# Designing a nanobody against the spore protein CsgA

The target is the sigma-G-dependent sporulation-specific acid-soluble spore protein CsgA from Virgibacillus.

Target sequence: MKVDGVKTIKHTLLYLRESLANYTKDELGLAIYQKIETQNYKTEEEFVQNLDAKEVDYLDSLLKEEINYANSAKDTIRTHQLNEIYELLF

Starting nanobody, numbered sequentially along the chain: QVQLQESGGGSVQAGGSLTLSCAASGYTSSLKRSGWFRQAPGKENEGVAAISRVSKRPTYADSVKGRFTISRDNAKDTVYLRMNSLKPEDTAIYYCASAEERAESPDDYQYWGQGTQVTVSS

Predicted complex (target, then binder):
């Protein structure tokens, strides 16, 4: 059975929220965190479509670093989940 | 497969404006990124601007920032390049390109248009 074969928006965004919890001192980090907490997005595409340009740039930088950390730790699930969102930014 | 058709090229005096269009047809739902490249005689292909399908995040070459604007109409599968304050050094053949994957260089783009000439006279 595969979680990534049946994508749920909450599952993928929960990994991102966990990462963002360490960035809420930044205005943009907090704004994105609050969007995940307060909105009910149906898809990752919908989430990304509701980010403004500054939030997209911030998230791009954050995800590069967080994916590197997850990859170095051999956390393949977290790496894949975060990368699902990262690939939508390009 | 995907086909790309450029339009909007032509001749204009320095300081003028042009808007290029790139209409995509075929299996366009697989595309993730689209962009414009240009090639002046004797020069390498150079990236001009690119835009993500989902985030609509634009990127621009330093030489065109503030003068060119890339945009996307998802309903028409069409990408636009609005070029303002044109300079003679903008003279080139402009190519539309699209990629099914993350794309950072010309080699990452799988689909290319035929090219449209832009000529800027002084």
């Amino acid at each position: 059975m595969k979680v990534d074969g049946v994508k749920t928006i909450k599952h993928t965004l929960l990994y991102l929220r966990e990462s963002l919890a360490n960035y809420t001192k930044d205005e943009l980090g907090l704004a994105i965190y609050q969007k995940i907490e307060t909105q009910n997005y149906k898809t990752e595409e919908e989430f990304v479509q509701n980010l403004d340009a500054k939030e997209v740039d911030y998230l791009d930088s954050l995800l590069k670093e967080e994916i590197n950390y997850a990859n170095s730790a051999k956390d393949t699930i977290r790496t894949h989940q975060l990368n699902e969102i990262y690939e939508l930014l390009f | 497969q995907v086909q790309l058709q450029e339009s909007g090229g032509g001749s204009v005096q320095a300081g003028g404006s042009l808007t290029l269009s790139c209409a995509a047809s075929g299996y366009t739902s697989s595309l993730k990124r689209s962009g414009w490249f240009r090639q002046a005689p004797g020069k390498e292909n150079e990236g001009v601007a690119a835009i993500s399908r989902v985030s609509k995040r634009p990127t621009y070459a330093d030489s065109v920032k503030g003068r060119f604007t890339i945009s996307r109409d998802n309903a028409k599968d069409t990408v636009y390049l609005r070029m303002n304050s044109l300079k003679p050094e903008d003279t080139a053949i402009y190519y539309c390109a699209s990629a099914e994957e993350r794309a950072e260089s010309p080699d990452d783009y799988q689909y290319w248009g035929q090219g449209t000439q832009v000529t800027v006279s002084s």

All structures and effects described here were predicted by computation, not measured.

## Round 1: Arg102→Thr

The nanobody's Arg102, in CDR3, hydrogen-bonded to target Tyr86 and lay against both that ring and target Phe90. Replacing it with threonine left predicted affinity about the same. Thr102 kept only the Phe90 contact, suggesting that Tyr86 contributed little here. The starting design remained the template.

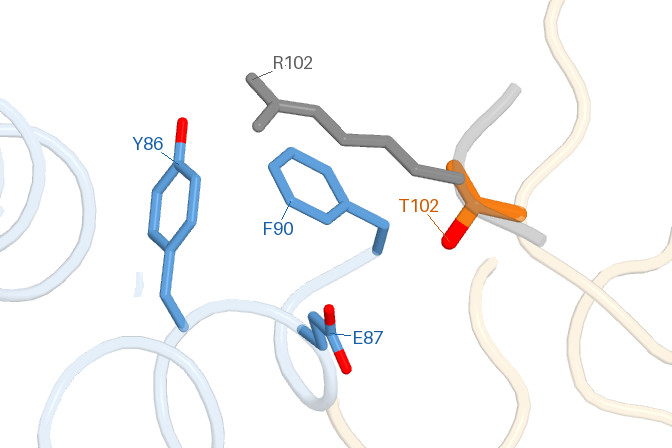
Arg102→Thr beside Tyr86, Glu87 and Phe90, with the old side chain gray, the new one orange and target residues blue. Only one of the repeated predictions is pictured each time, with dashes for its possible hydrogen bonds; the discussion ignores those that don't recur across predictions.

## Round 2: Arg102→Met

Methionine was tried next in place of Arg102, the partner of target Tyr86 and Phe90. The predicted effect was neutral, and the mutation was not kept. Met102 touched both rings without the hydrogen bond, so a flexible nonpolar chain could apparently stand in for arginine in this template.

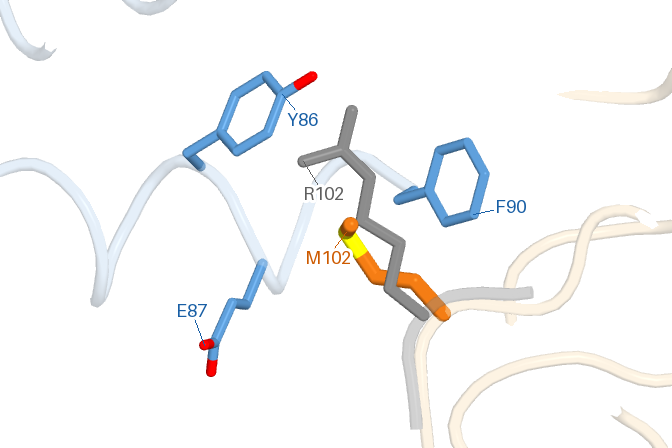
Arg102→Met with target Tyr86, Glu87 and Phe90.

## Round 3: Ser55→Asp

In the binder's CDR2, Ser55 sat against target Val56 and Leu89 and hydrogen-bonded to the Leu89 backbone. With aspartate there, predicted affinity fell sharply. No reliable binding pose emerged. A carboxylate is probably costly to bury among nonpolar residues, and it cannot donate a hydrogen bond as serine can.

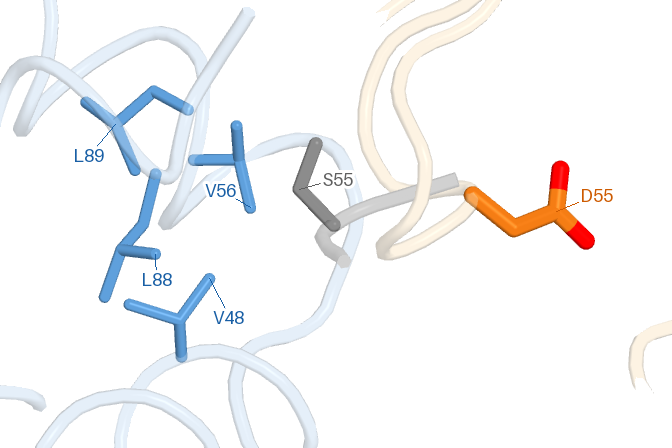
Ser55→Asp laid onto the template's pose, with target Val48, Val56, Leu88 and Leu89.

## Round 4: Ser55→Trp

Tryptophan replaced the same serine, which nestled beside target Val56 and Leu89. The variant was expected to be a weaker binder. Its placement on the target was uncertain, but a large indole ring may simply not fit where serine approached the target's backbone.

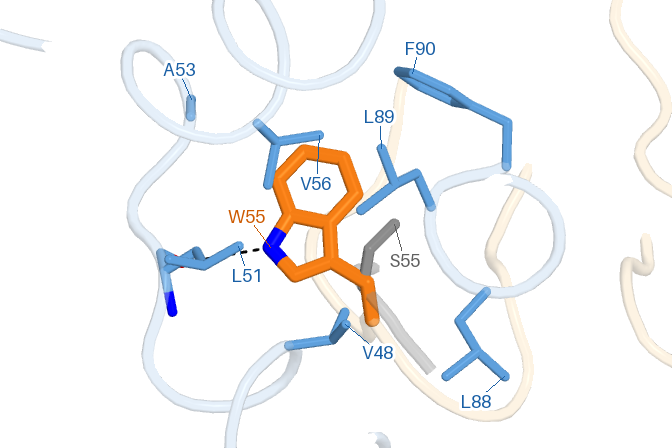
Ser55→Trp near target Val48, Val56, Leu88 and Leu89.

## Round 5: Ser52→Ala

Ser52, also in CDR2, rested on target Phe90 and was changed to alanine. Predicted affinity rose, and this variant became the template. Ala52 still touched Phe90, and a methyl group probably suits that ring better than a hydroxyl does. Shifts elsewhere may also have helped: binder Arg33 gained a hydrogen bond to the Phe90 backbone, while binder Arg102 traded its hydrogen bond to target Tyr86 for a salt bridge with target Glu87.

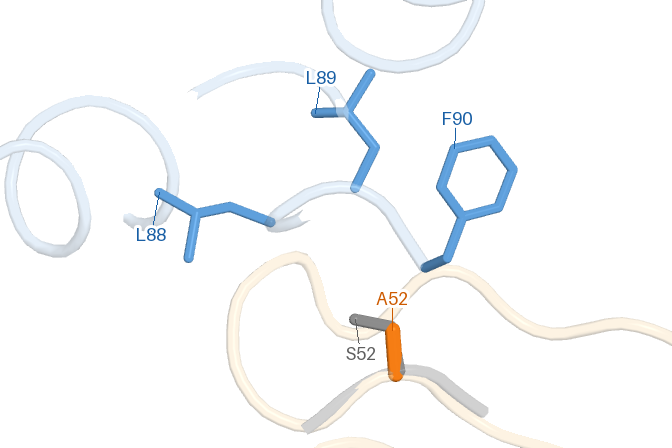
Ser52→Ala with target Leu88, Leu89 and Phe90.

## Round 6: Arg57→Asn

The binder's Arg57, in CDR2, lay along target Val56 and Asp60 and formed salt bridges with target Asp57 and Asp60. Mutation to asparagine decreased predicted affinity. Asn57 touched Val56 and Phe90, but losing the charge pairs probably cost more. Binder Arg102 switched from Glu87 to Asp60 and bonded to the Tyr86 backbone, and binder Arg33 settled against Phe90, without making up the difference.

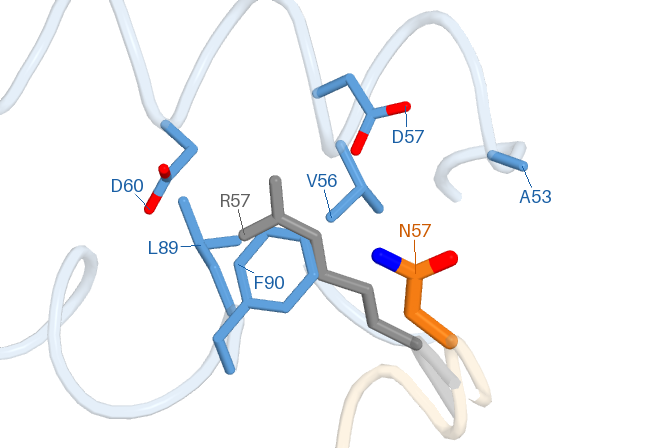
Arg57→Asn near target Val56, Asp57, Asp60 and Phe90.

## Round 7: Arg102→Gly

Binder Arg102, now paired with target Glu87 and touching Phe90, was mutated to glycine. The predicted effect was strongly negative. Gly102 made no lasting contact, and binder Arg33 lost its hydrogen bond to the Phe90 backbone. Removing the side chain gave up both charge and packing, and may have loosened CDR3.

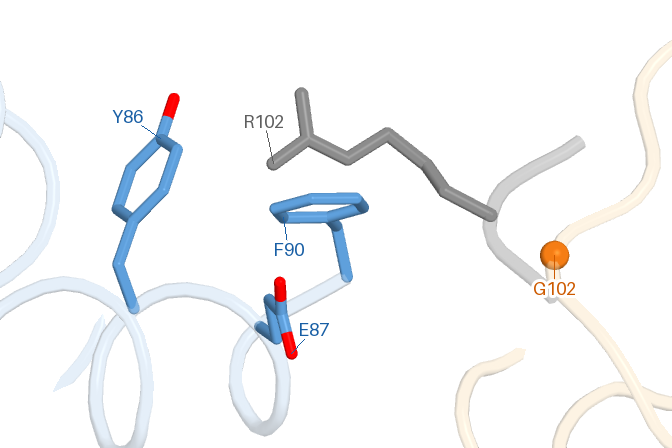
Arg102→Gly with target Tyr86, Glu87 and Phe90.

## Round 8: Ser55→Phe

Phenylalanine took the place of binder Ser55, which touched target Val56 and bonded to the Leu89 backbone. This design was expected to be a much weaker binder. It could not be positioned with confidence. Although the surroundings are nonpolar, the ring probably needs too much room, and it offers no hydrogen bond.

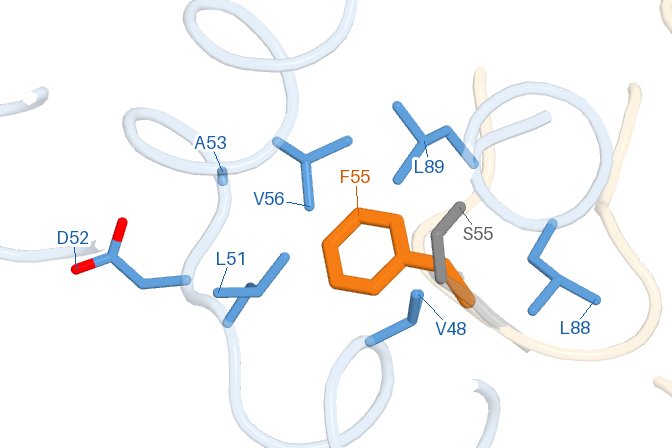
Ser55→Phe near target Val48, Val56, Leu88 and Leu89.

## Round 9: Ser55→Val

Valine, a smaller hydrophobic residue, was substituted for binder Ser55 next to target Val56 and Leu89. Predicted affinity fell steeply. Again there was no dependable pose. Even a modest branched side chain was not tolerated, which points to a need for the hydroxyl, a very tight space, or both.

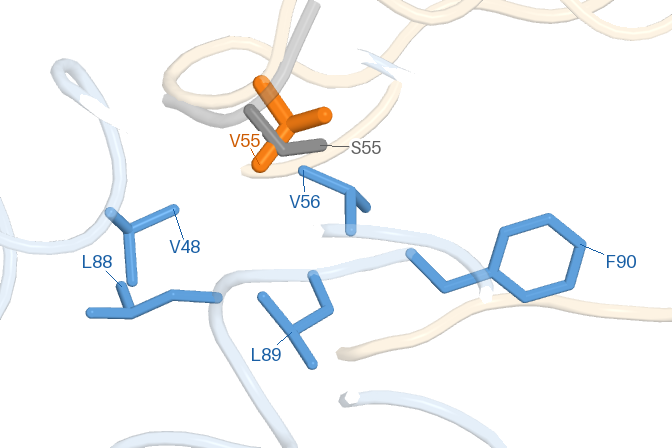
Ser55→Val with target Val48, Val56, Leu88, Leu89 and Phe90.

## Round 10: Ala52→Val

Binder Ala52, in contact with target Phe90, was enlarged to valine. Predicted affinity was essentially unchanged, so the template kept alanine. Val52 met the same ring and found no new partner. The site seems to accept either small nonpolar residue, with no reward for the extra carbons.

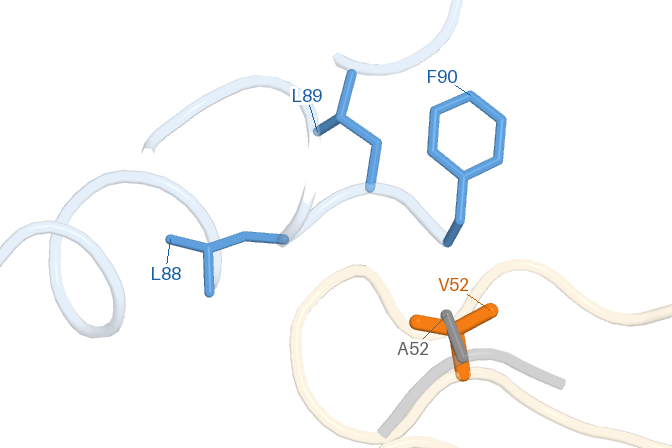
Ala52→Val with target Leu88, Leu89 and Phe90.

## Round 11: Arg102→Gln

Glutamine replaced binder Arg102, which paired with target Glu87 and leaned on Phe90. Predicted affinity decreased. Gln102 preserved the Phe90 contact but could not form the salt bridge. That bridge was absent from the starting design, which may explain why neutral threonine and methionine had been tolerated earlier.

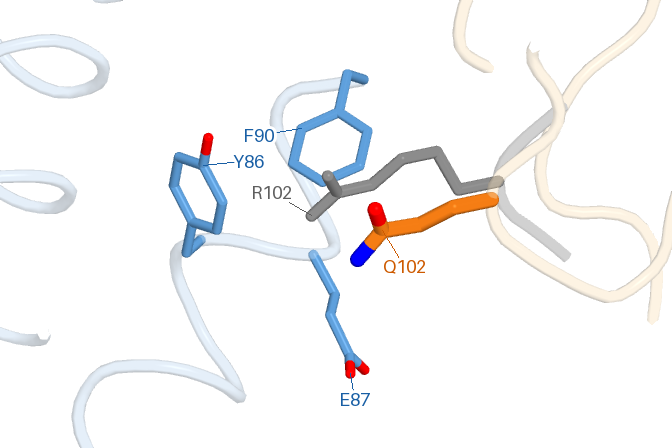
Arg102→Gln with target Tyr86, Glu87 and Phe90.

## Round 12: Lys56→Leu

The binder's Lys56, in CDR2, had no stable contact with the target and was changed to leucine. The predicted effect was positive, and the mutation joined Ala52 in the template. Leu56 made no stable contact either, so it probably acted indirectly, perhaps through the shape of the loop. Binder Lys32 came to rest on target Glu87 and Leu88, and binder Arg33 on Phe90. Meanwhile, binder Arg57 let go of Asp60, and binder Arg102 lost its salt bridge with Glu87.

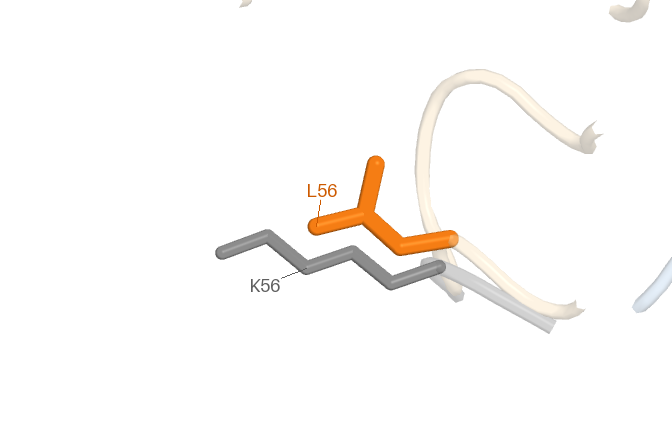
Lys56→Leu, with no target residue close enough to be drawn.

## Round 13: Glu101→Asp

Glu101, in the binder's CDR3, only grazed target Glu87. Shortening it to aspartate made predicted affinity fall substantially. Asp101 had no persistent contact, and the previous round's changes reversed: binder Lys32 and Arg33 lost their packing, while binder Arg57 and Arg102 regained their salt bridges to Asp60 and Glu87. That packing may matter more than those bridges, though the contacts do not show why so small a change disturbed it.

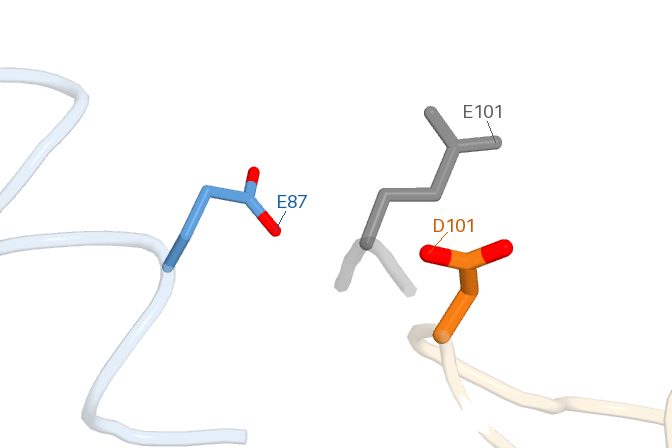
Glu101→Asp beside target Glu87.

## Round 14: Thr59→Asp

Binder Thr59, at the end of CDR2, lay against target Phe90 and was replaced with aspartate. The result was expected to be a far weaker binder. Asp59 did not hold the contact. A carboxylate is a poor partner for an aromatic face, and the target's nearby acidic residues may have repelled it.

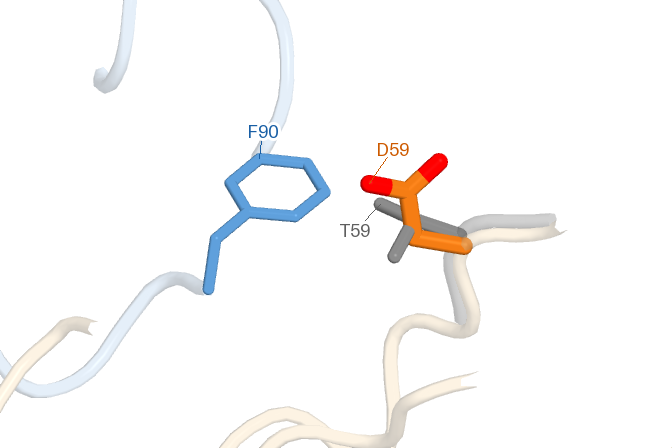
Thr59→Asp beside target Phe90.

## Round 15: Arg57→Ile

In this template, binder Arg57 touched target Ala53, Val56 and Phe90 and formed a salt bridge with target Asp57. With isoleucine in its place, predicted affinity fell. Ile57 kept those nonpolar contacts and lost only the bridge. Together with the asparagine result, this suggests that the position needs a positive charge as well as packing.

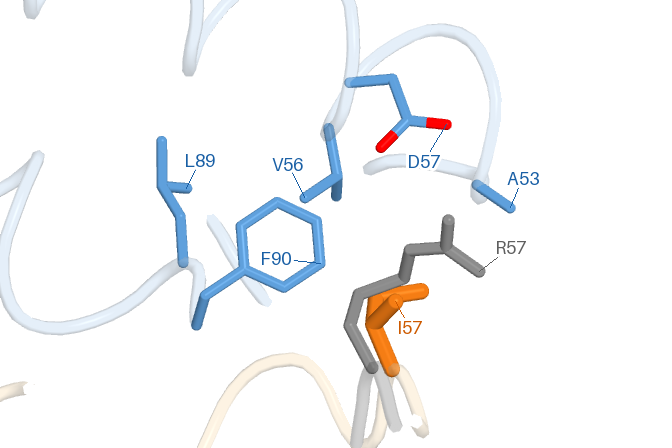
Arg57→Ile with target Ala53, Val56, Asp57 and Phe90.

## Round 16: Glu101→Arg

The charge of binder Glu101, which brushed target Glu87, was reversed by mutation to arginine. Predicted affinity increased, and Arg101 entered the template. It too only skimmed Glu87, with no salt bridge, so the benefit may have come from replacing repulsion with longer-range attraction. Binder Ser55 also gained a hydrogen bond from its own backbone to that of target Leu88.

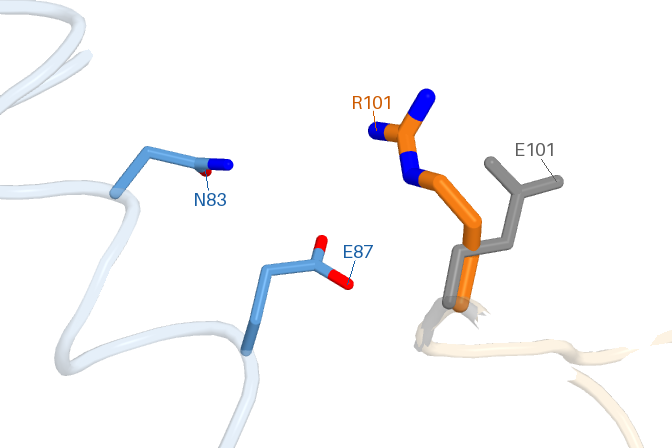
Glu101→Arg near target Asn83 and Glu87.

## Round 17: Ser55→Gly

Binder Ser55, now bonded to the backbones of target Leu88 and Leu89 and still touching Val56, was reduced to glycine. Predicted affinity decreased greatly. The variant had no well-defined pose. Glycine cannot crowd the site, so bulk alone does not account for the losses at this position. Serine's hydroxyl, in a compact side chain, is probably what the site requires.

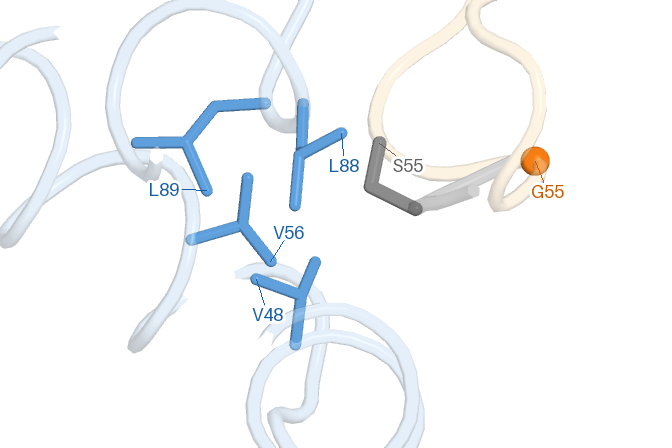
Ser55→Gly laid onto the template's pose, with target Val48, Val56, Leu88 and Leu89.

## Round 18: Arg53→Glu

The binder's Arg53, in CDR2, formed a salt bridge with target Glu45 and was switched to glutamate. The predicted effect was negative. Glu53 made no steady contact, and binder Ser55 lost its backbone bond to target Leu88. Repulsion from Glu45 probably replaced attraction and unsettled the loop.

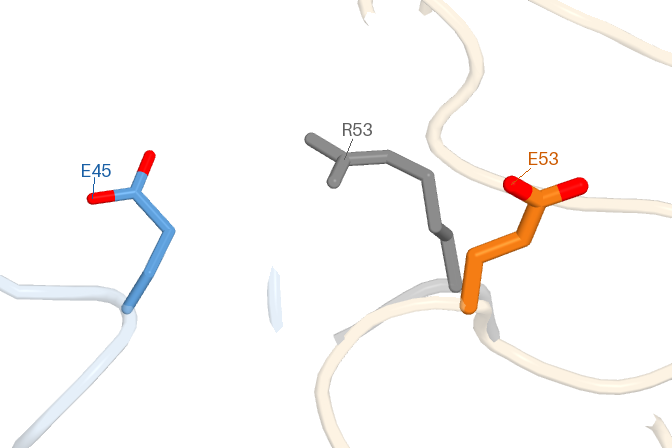
Arg53→Glu beside target Glu45.

## Round 19: Arg101→Phe

Binder Arg101, in marginal contact with target Glu87, was exchanged for phenylalanine. The variant was expected to be a weaker binder, and the template kept arginine. Phe101 remained at the fringe of Glu87, and the backbone bond between binder Ser55 and target Leu88 disappeared. This fits a benefit from positive charge, rather than size, at this position.

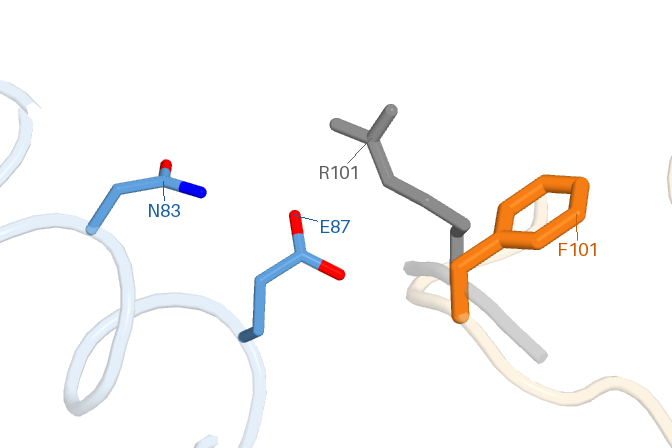
Arg101→Phe near target Asn83 and Glu87.

## The final design

The best design came from round 16 and carried Ser52→Ala, Lys56→Leu and Glu101→Arg. It was expected to be a much stronger binder than the starting nanobody, and its interface was predicted with confidence.

Final sequence: QVQLQESGGGSVQAGGSLTLSCAASGYTSSLKRSGWFRQAPGKENEGVAAIARVSLRPTYADSVKGRFTISRDNAKDTVYLRMNSLKPEDTAIYYCASAERRAESPDDYQYWGQGTQVTVSS

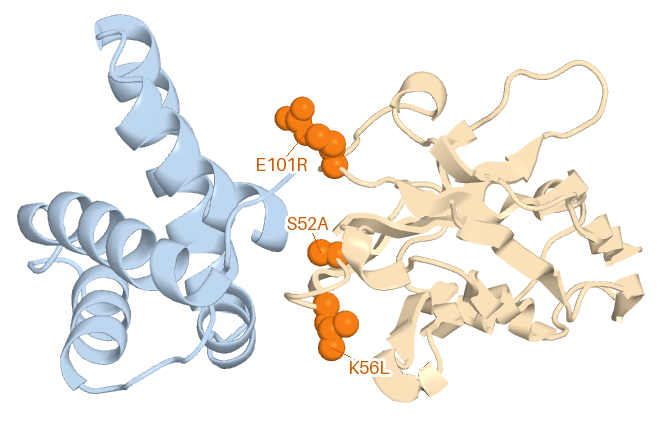
The whole final complex, with the target pale blue, the binder pale orange and the side chains that differ from the start as orange spheres.

## What this target wants from a binder

The predictions favor a binder that covers the target's nonpolar patch of Val48, Val56, Leu88, Leu89 and Phe90, and brings positive charges to the acidic residues around it.

CDR2 carries most of the interface. The binder's Ser55 was the least forgiving position, probably because it fits a tight space while bonding to the target's backbone. Beside it, binder Val54 contacts target Glu45, Val48 and Leu88, although it was never varied. Target Phe90 is surrounded by binder Arg33, Ala52, Arg57, Thr59 and Arg102. Among these, position 52 favors a small nonpolar side chain, and position 59 favors threonine over aspartate.

Arginine is favored at binder position 53, opposite target Glu45, and at 57, opposite target Asp57. It also suits 102, which in the final model pairs with target Asp60 and contacts Tyr86, Glu87 and Phe90. At the margins, the predictions prefer arginine at 101 and leucine at 56, the latter apparently for an indirect reason.

The changes to avoid are any replacement of Ser55, acidic residues at 53, 59 or 101, loss of the charge at 57, and glycine or glutamine at 102.